Substitutions in an antibody Fv modelled against UlaD

The target was 3-keto-L-gulonate-6-phosphate decarboxylase (UlaD) from Enterobacterales.

Target sequence: MLQVALDNQTMSDAYATTRLIADEVDIIEVGTILCVGEGVRAVRDLKALYPDKIVLADAKIADAGKILSRMCFEANADWVTVICCADINTAKGALEVAKEFGGDLQLN

Starting Fv, numbered sequentially along each chain: VH: QVQLQQPGSELVRPGASVKLSCKASGYTFTGYEIHWVKQRPGQGLEWIGNIFPGLNVINYNEKFKRKATLTVDTSSNTAYMELSSLTSEDSAVYFCTVSIIRYWGQGTSVTVSS VL: DVVMTQTPLSLPVSLGDQASISCRSSQSLSHSSGNNVLHWYLQKPGQSPKLLIYKASNRFSGVPDRFSGSGSGTDFTLKISRVEAEDLGVYFCSQYLNSAPTFGGGTKLEIK

The two are predicted to dock like this:
């Protein structure tokens, strides 16, 4: 299973990269930079364009685990990241939300 | 690539316990949930529980709370499930999976026989 | 617990036929976001289950486009447009809306 990280600042650049390699990867990671630059629309738009790919939101959640993870999963993310040094309750809150949506949590 | 290695079979006596292993490789063991699933011959699949190794968060199906104990050893990237007080109802194939639904081990066939 | 009911239990087909497998849940699997937390697996003889369709309609990586999933709420369908020999085995639906995933009883796809 192959993964590409989209660490672009804009959707235009993310599309340009993804177009070149989408057929070669199983997981499209919406990188942290792209999450900040475009918000959760990056997740929603990439999942809509590539519905058969796993879309990972690399939000690197460090706080507000329930709220931030919910924003990502409502945008149809399949996976969301939490920083391993975050407060354990932040990670547990994000995990609870992931289970509600049938998604997964990645602990970095 | 992700791999979950399970022993092929275990033969055990009624009333005994068995500890099943699931050795993970190809990914960061502590970063993802591991689930255990039971499959009896001629019956469907039953979810037993899960453990998130990096958070030590454990959830059990109520049906299995008194039967199964989930642990991990992060130094060997191995998840364990101990089944206690074995009866013929426990004879089944037991799978481990990572990220609930994506990668499955090949399963361990447990036979409880007098 | 959410009860998952699959029909038929056995589905004999000829190669090249269309096949259709139904899965019904005792509770709605729709999330308020519109997602349906329903997955489909194929277990070939002597193998572990493999994911085919997740969230009702999304094909997993490497799954041929002859497989399609549809449905919402409590009623879901898996279709195979042209059955091939490699498609034979037992199909399971599952849900993971709550903390206790449950599975359908399986549908055996076999050559008649």
């Amino acid at each position: 299973m192959l993964q590409v990280a989209l660490d672009n600042q804009t959707m235009s650049d993310a599309y340009a990269t993804t177009r070149l390699i989408a057929d070669e990867v199983d997981i499209i990671e919406v990188g942290t930079i792209l999450c900040v630059g475009e918000g959760v629309r990056a997740v929603r738009d990439l999942k809509a364009l590539y519905p058969d790919k796993i879309v990972l939101a690399d939000a690197k959640i460090a706080d507000a685990g329930k709220i931030l993870s919910r924003m990502c999963f409502e945008a149809n993310a399949d996976w969301v990241t939490v920083i391993c040094c975050a407060d354990i309750n932040t990670a547990k809150g994000a995990l609870e939300v992931a289970k509600e949506f049938g998604g997964d949590l990645q602990l970095n | 690539q992700v791999q979950l290695q399970q022993p092929g079979s275990e033969l055990v006596r009624p009333g005994a316990s068995v500890k099943l292993s699931c050795k993970a490789s190809g990914y960061t063991f502590t970063g993802y949930e591991i689930h255990w699933v039971k499959q009896r011959p001629g019956q469907g699949l039953e979810w037993i529980g899960n453990i998130f190794p990096g958070l030590n968060v454990i959830n059990y199906n109520e049906k299995f709370k008194r039967k199964a104990t989930l642990t991990v050893d992060t130094s060997s990237n191995t998840a364990y499930m101990e089944l206690s007080s074995l009866t013929s109802e426990d004879s089944a194939v037991y799978f481990c999976t990572v990220s609930i639904i994506r990668y499955w081990g090949q399963g361990t066939s447990v036979t409880v026989s007098s | 617990d959410v009860v998952m009911t699959q029909t038929p239990l056995s589905l004999p087909v000829s190669l090249g036929d269309q096949a259709s497998i139904s899965c019904r849940s005792s509770q709605s699997l729709s999330h308020s976001s519109g997602n349906n937390v329903l997955h489909w697996y194929l277990q070939k003889p002597g193998q572990s289950p493999k994911l085919l369709i997740y969230k009702a309609s999304n094909r997993f990586s490497g799954v041929p486009d002859r497989f399609s999933g549809s449905g919402s709420g409590t009623d879901f369908t898996l279709k195979i447009s042209r059955v091939e020999a490699e498609d034979l085995g037992v199909y399971f639906c599952s849900q993971y809306l709550n903390s206790a995933p449950t599975f359908g009883g399986g549908t055996k796809l076999e050559i008649k």

All structures and effects were computed rather than measured, each effect coming from a comparison of how the predicted interfaces scored.

In the first mutant, heavy-chain E33->F + light-chain K55->L, predicted affinity fell sharply from that of the starting Fv, which remained the current lead. E33 had formed a salt bridge with target K99, and K55 another with target D78. With hydrophobic residues in their place, the Fv could not be positioned reliably. Lost charge pairing was the likely cause, although neither substitution was tested alone.

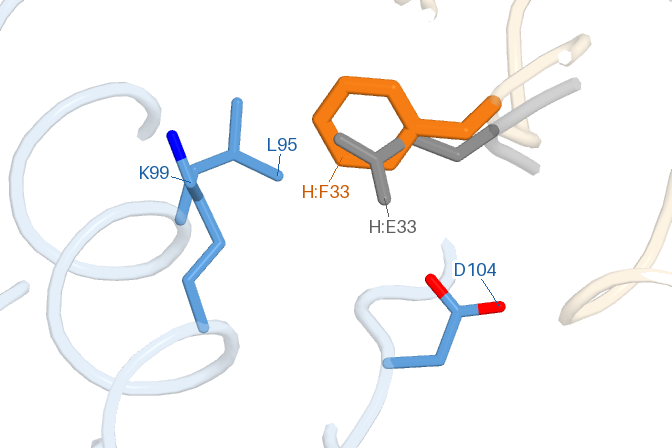
Heavy-chain E33->F, with the old side chain in gray, the new one in orange and target L95, K99 and D104 in blue. Only one of the repeated predictions is pictured each time, with dashes for its possible hydrogen bonds; some don't hold up in repeat predictions, and the text doesn't count them.

Heavy-chain I100->Q was inferior by the score. In this CDR-H3 position, both side chains only grazed target D104, so the new amide apparently found no partner to repay its loss of solvent. Elsewhere, light-chain R59 lost its salt bridge with target D52.

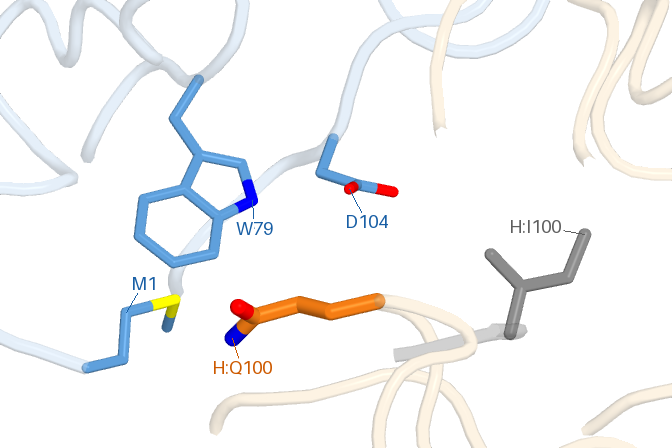
Heavy-chain I100->Q near target M1, W79 and D104, with the earlier Fv superposed on the new pose.

Heavy-chain V57->D + light-chain S32->G left predicted affinity about level. In CDR-H2, V57 had rested against target K92 and L95, and the aspartate kept only the L95 contact, forming no salt bridge with the lysine. Light-chain position 32 had no lasting contact in either form.

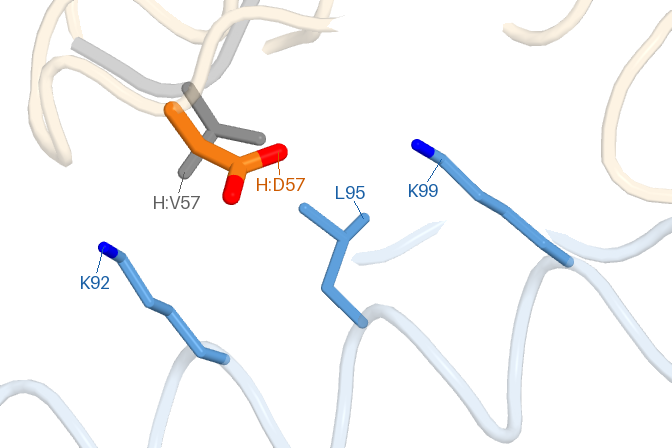
Heavy-chain V57->D with target K92, L95 and K99.

Heavy-chain R102->F + light-chain Y96->V was comparable to the current lead by the score. In CDR-H3, the phenylalanine stayed against target W79, exchanged target I54 for M1 and gave up the salt bridge with target D104. In CDR-L3, the valine met target G102 where the tyrosine had hydrogen-bonded to target K99. New contacts, including a backbone hydrogen bond between light-chain N98 and target K99, may have offset the losses.

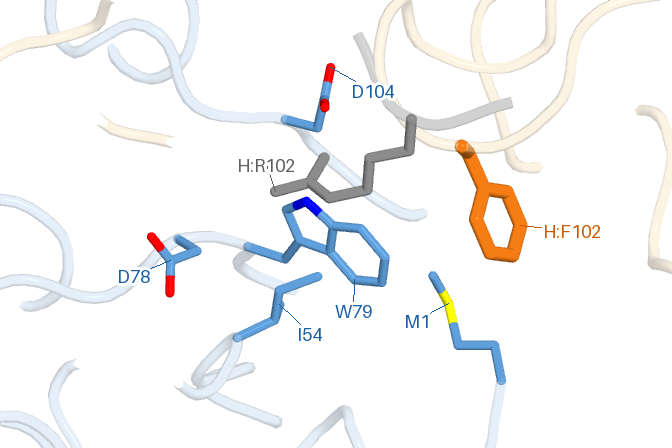
Heavy-chain R102->F with target M1, I54, D78, W79 and D104.

With the CDR-H2 pair heavy-chain L55->F + heavy-chain N59->Y, predicted affinity fell steeply. F55 retained contact with target A91 and L107 and also reached C84, while Y59 lay against target K99 from a previously unengaged position. Heavy-chain R102 lost contact with target I54, but the changes were mostly gains and did not explain the fall.

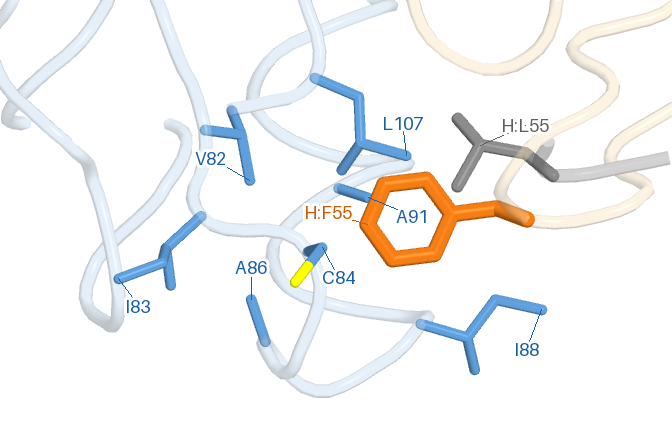
Heavy-chain L55->F among target C84, I88, A91, L107 and their neighbours.

Heavy-chain F52->L was far inferior by the score. This CDR-H2 ring had covered a hydrophobic patch formed by target L95, L105 and L107, and the leucine mutant yielded no dependable model of the complex. Since leucine is also nonpolar, the patch probably needed the larger, flatter surface of the ring.

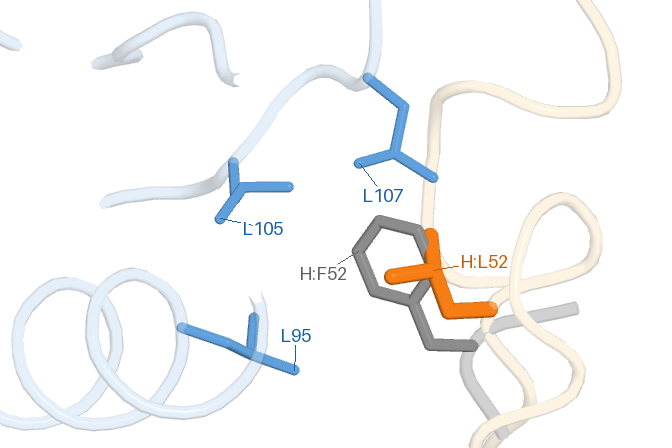
Heavy-chain F52->L beside target L95, L105 and L107.

For heavy-chain Y32->L + heavy-chain L55->V, predicted affinity fell markedly. Y32 in CDR-H1 had lain against target W79 and Q106 and hydrogen-bonded to the latter, while L55 had touched target A91 and L107. The mutant's placement was uncertain. A leucine side chain cannot hydrogen-bond and valine has a shorter reach than leucine, so either substitution could have been responsible.

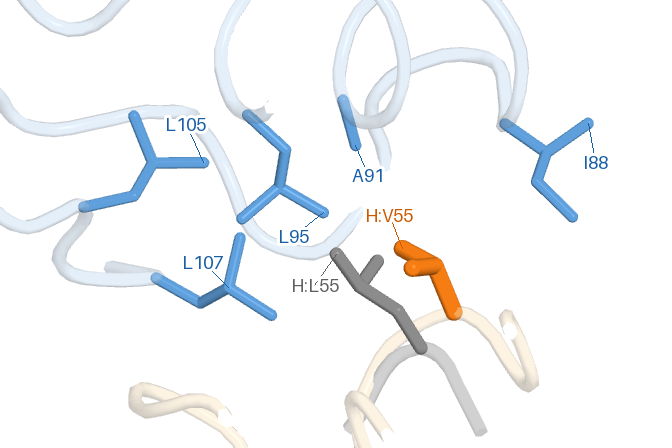
Heavy-chain L55->V with target I88, A91, L95, L105 and L107.

The mutant heavy-chain G31->T + heavy-chain E33->L + heavy-chain S99->H was greatly inferior by the score. G31 had made a backbone hydrogen bond with target L107, E33 had paired with target K99, and S99 had only brushed target W79 and D104. No trustworthy arrangement emerged. Removal of the E33 charge was again a suspect, though added bulk at the other positions could also have mattered.

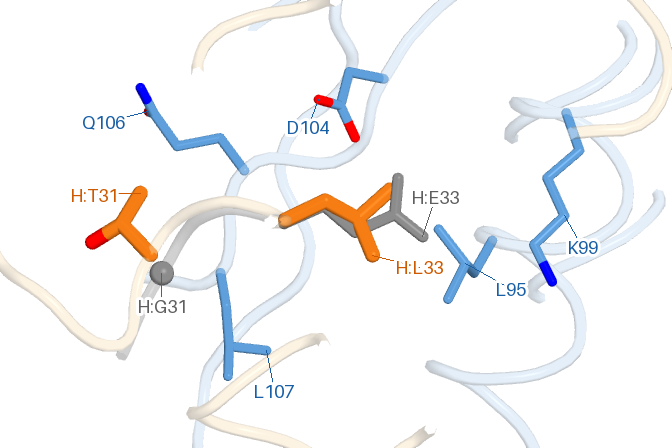
Heavy-chain G31->T + heavy-chain E33->L with target L95, K99, D104, Q106 and L107.

Predicted affinity was essentially unchanged by heavy-chain N50->Y + heavy-chain S99->G. The CDR-H2 tyrosine packed against target K99, which the asparagine had scarcely reached. The glycine lost a marginal contact with target W79, and heavy-chain R102 parted from target I54. The starting Fv was still the current lead.

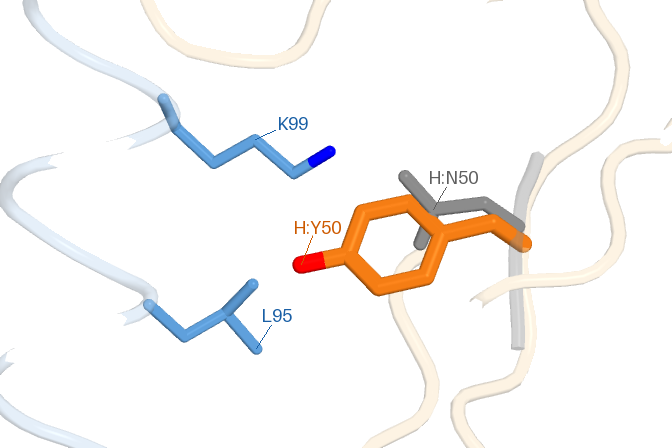
Heavy-chain N50->Y beside target L95 and K99.

With heavy-chain Y32->R + light-chain H31->A, predicted affinity rose, and this mutant became the current lead. R32 preserved both the packing against target W79 and the hydrogen bond to target Q106, as suits a long side chain with a polar tip. In CDR-L1, A31 still touched target F101 but lacked the histidine's contacts with target E100. Light-chain Y54, in the framework, gained contacts with target P51 and D52. The benefit could not be assigned to either substitution.

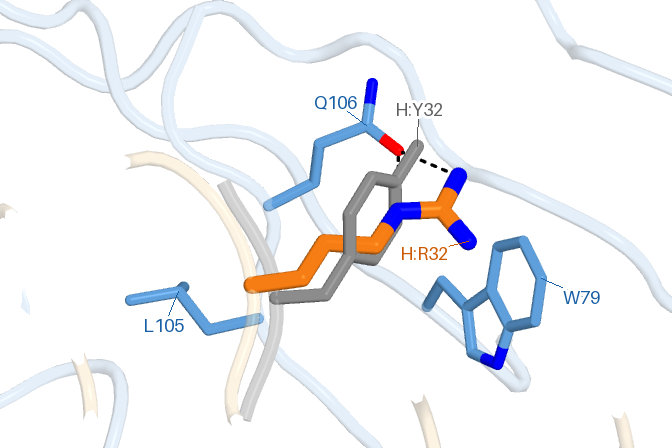
Heavy-chain Y32->R with target W79, L105 and Q106.

Heavy-chain F52->K + heavy-chain V57->Y + light-chain N98->R was far inferior to the current lead by the score. F52 had covered the target's leucine patch, V57 had touched target K92, and N98 had shared a backbone hydrogen bond with target K99. The complex could no longer be modelled with confidence. Putting a charge on the hydrophobic patch was a plausible cause, given the earlier sensitivity of F52, but was not isolated.

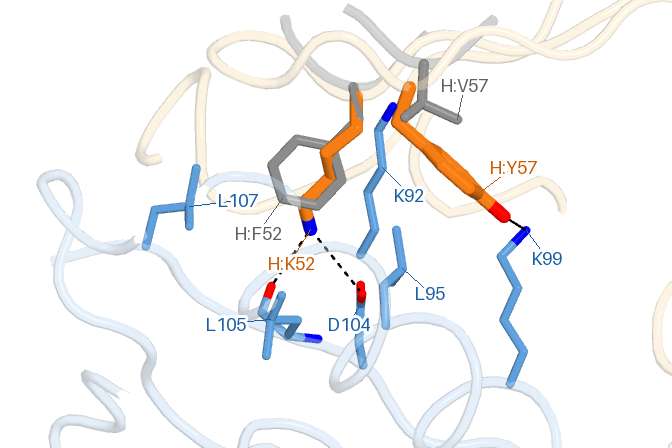
Heavy-chain F52->K + heavy-chain V57->Y with target K92, L95, K99, D104, L105 and L107.

Light-chain S33->N was superior by the score and was carried forward. The CDR-L1 serine had simply rested on target F101. Asparagine kept that contact, touched target E74, and hydrogen-bonded to target N76 and the backbone of target F73. The longer side chain, with an amide that can both donate and accept, probably reached polar groups that serine could not. The gain came even though heavy-chain R32 lost its contacts with target W79 and Q106.

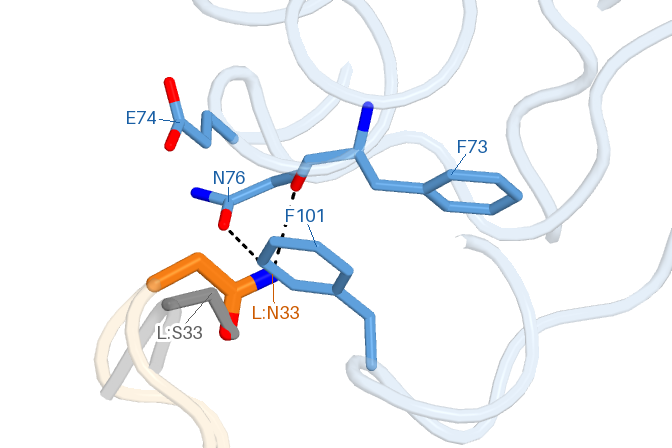
Light-chain S33->N with target F73, E74, N76 and F101.

For heavy-chain L55->I + heavy-chain S99->I + heavy-chain I100->Q, predicted affinity rose, and all three substitutions entered the current lead. I55 stayed on target A91 and exchanged target L107 for I88. I99 traded the serine's hydrogen bond to target D104 for nonpolar contact with target W79. Where I100 had made no stable contact, Q100 lay against target D104 and hydrogen-bonded to target W79 and the backbone of G102 and G103. Heavy-chain R32 also regained target W79 and Q106 and formed a salt bridge with D104. Because I100->Q alone had been unfavourable in the starting Fv, its effect may have depended on its neighbours, though no single substitution could be credited.

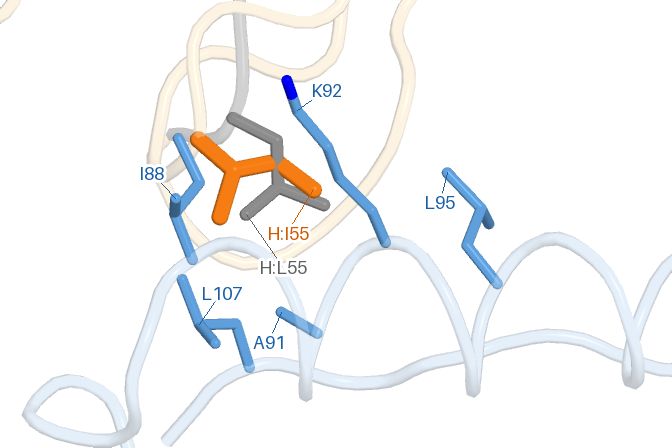
Heavy-chain L55->I with target I88, A91, K92, L95 and L107.

Heavy-chain T28->N + light-chain S32->N scored on a par with the current lead. Both original residues had only skimmed the target. N28 gained a hydrogen bond to the backbone of target L107, and N32 settled against target F101. These contacts were probably too peripheral to matter.

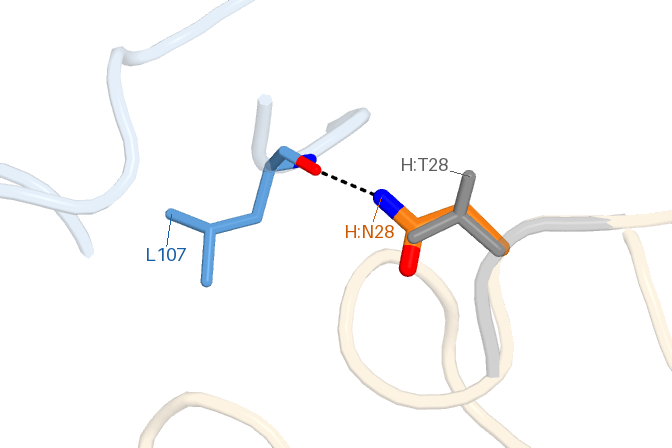
Heavy-chain T28->N beside target L107.

Light-chain N35->T made no appreciable difference to predicted affinity. The CDR-L1 asparagine had hydrogen-bonded to target N76, whereas threonine made no persistent contact. That bond seemed dispensable, perhaps because light-chain N33 also engaged N76.

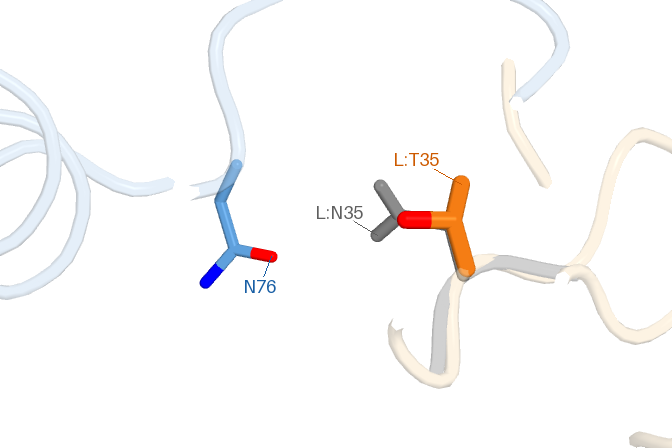
Light-chain N35->T beside target N76.

Light-chain S32->D + light-chain N58->R + light-chain S61->R was about equal to the current lead by the score. D32 made closer contact with target F101. In CDR-L2, R58 turned glancing contacts with target P51 and D52 into packing and a hydrogen bond to the P51 backbone, and R61 replaced a hydrogen bond to target D26 with a salt bridge. Repulsion between R58 and nearby target K47 may have cancelled any gain.

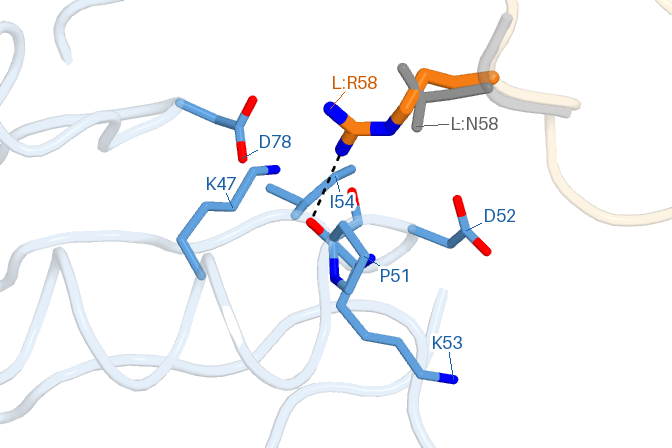
Light-chain N58->R with target K47, P51, D52, K53, I54 and D78.

The best design overall carried heavy-chain Y32->R + L55->I + S99->I + I100->Q and light-chain H31->A + S33->N. It was far superior to the starting Fv by the score, and its interface was predicted with confidence.

Final Fv: VH: QVQLQQPGSELVRPGASVKLSCKASGYTFTGREIHWVKQRPGQGLEWIGNIFPGINVINYNEKFKRKATLTVDTSSNTAYMELSSLTSEDSAVYFCTVIQIRYWGQGTSVTVSS VL: DVVMTQTPLSLPVSLGDQASISCRSSQSLSASNGNNVLHWYLQKPGQSPKLLIYKASNRFSGVPDRFSGSGSGTDFTLKISRVEAEDLGVYFCSQYLNSAPTFGGGTKLEIK

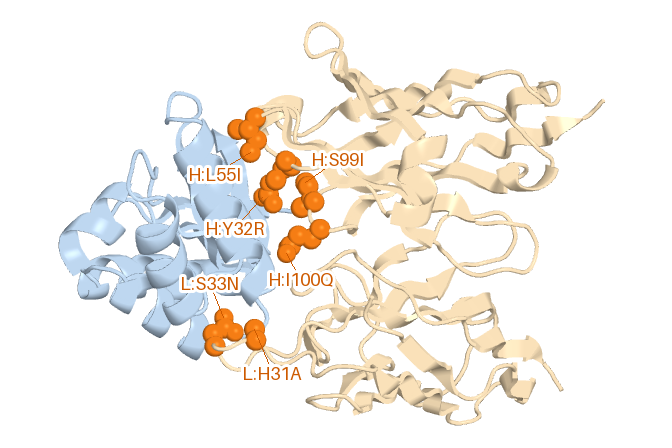
The final complex, with the target in pale blue, the Fv in pale orange and side chains that differ from the start as orange spheres.

Taken together, the predictions favoured an aromatic ring at heavy-chain position 52 over target L95, L105 and L107, with leucine or isoleucine at heavy-chain 55 beside target A91. They also favoured keeping heavy-chain E33 opposite target K99 and light-chain K55 opposite target D78, although the evidence for these charges and for heavy-chain 55 came only from combined substitutions. Around target W79 and G102 to Q106, the preferred heavy-chain set was a long, basic hydrogen-bond donor at 32, a hydrophobic residue at 99 and an amide at 100. The clearest individual gain was an amide at light-chain 33, facing target F73 and N76. The predictions argued against shrinking or charging heavy-chain F52, making the E33 and K55 positions hydrophobic, adding aromatic bulk at heavy-chain 55 and 59 together, and introducing heavy-chain Q100 alone. Extra polar contacts at the edge of the interface brought no evident predicted benefit.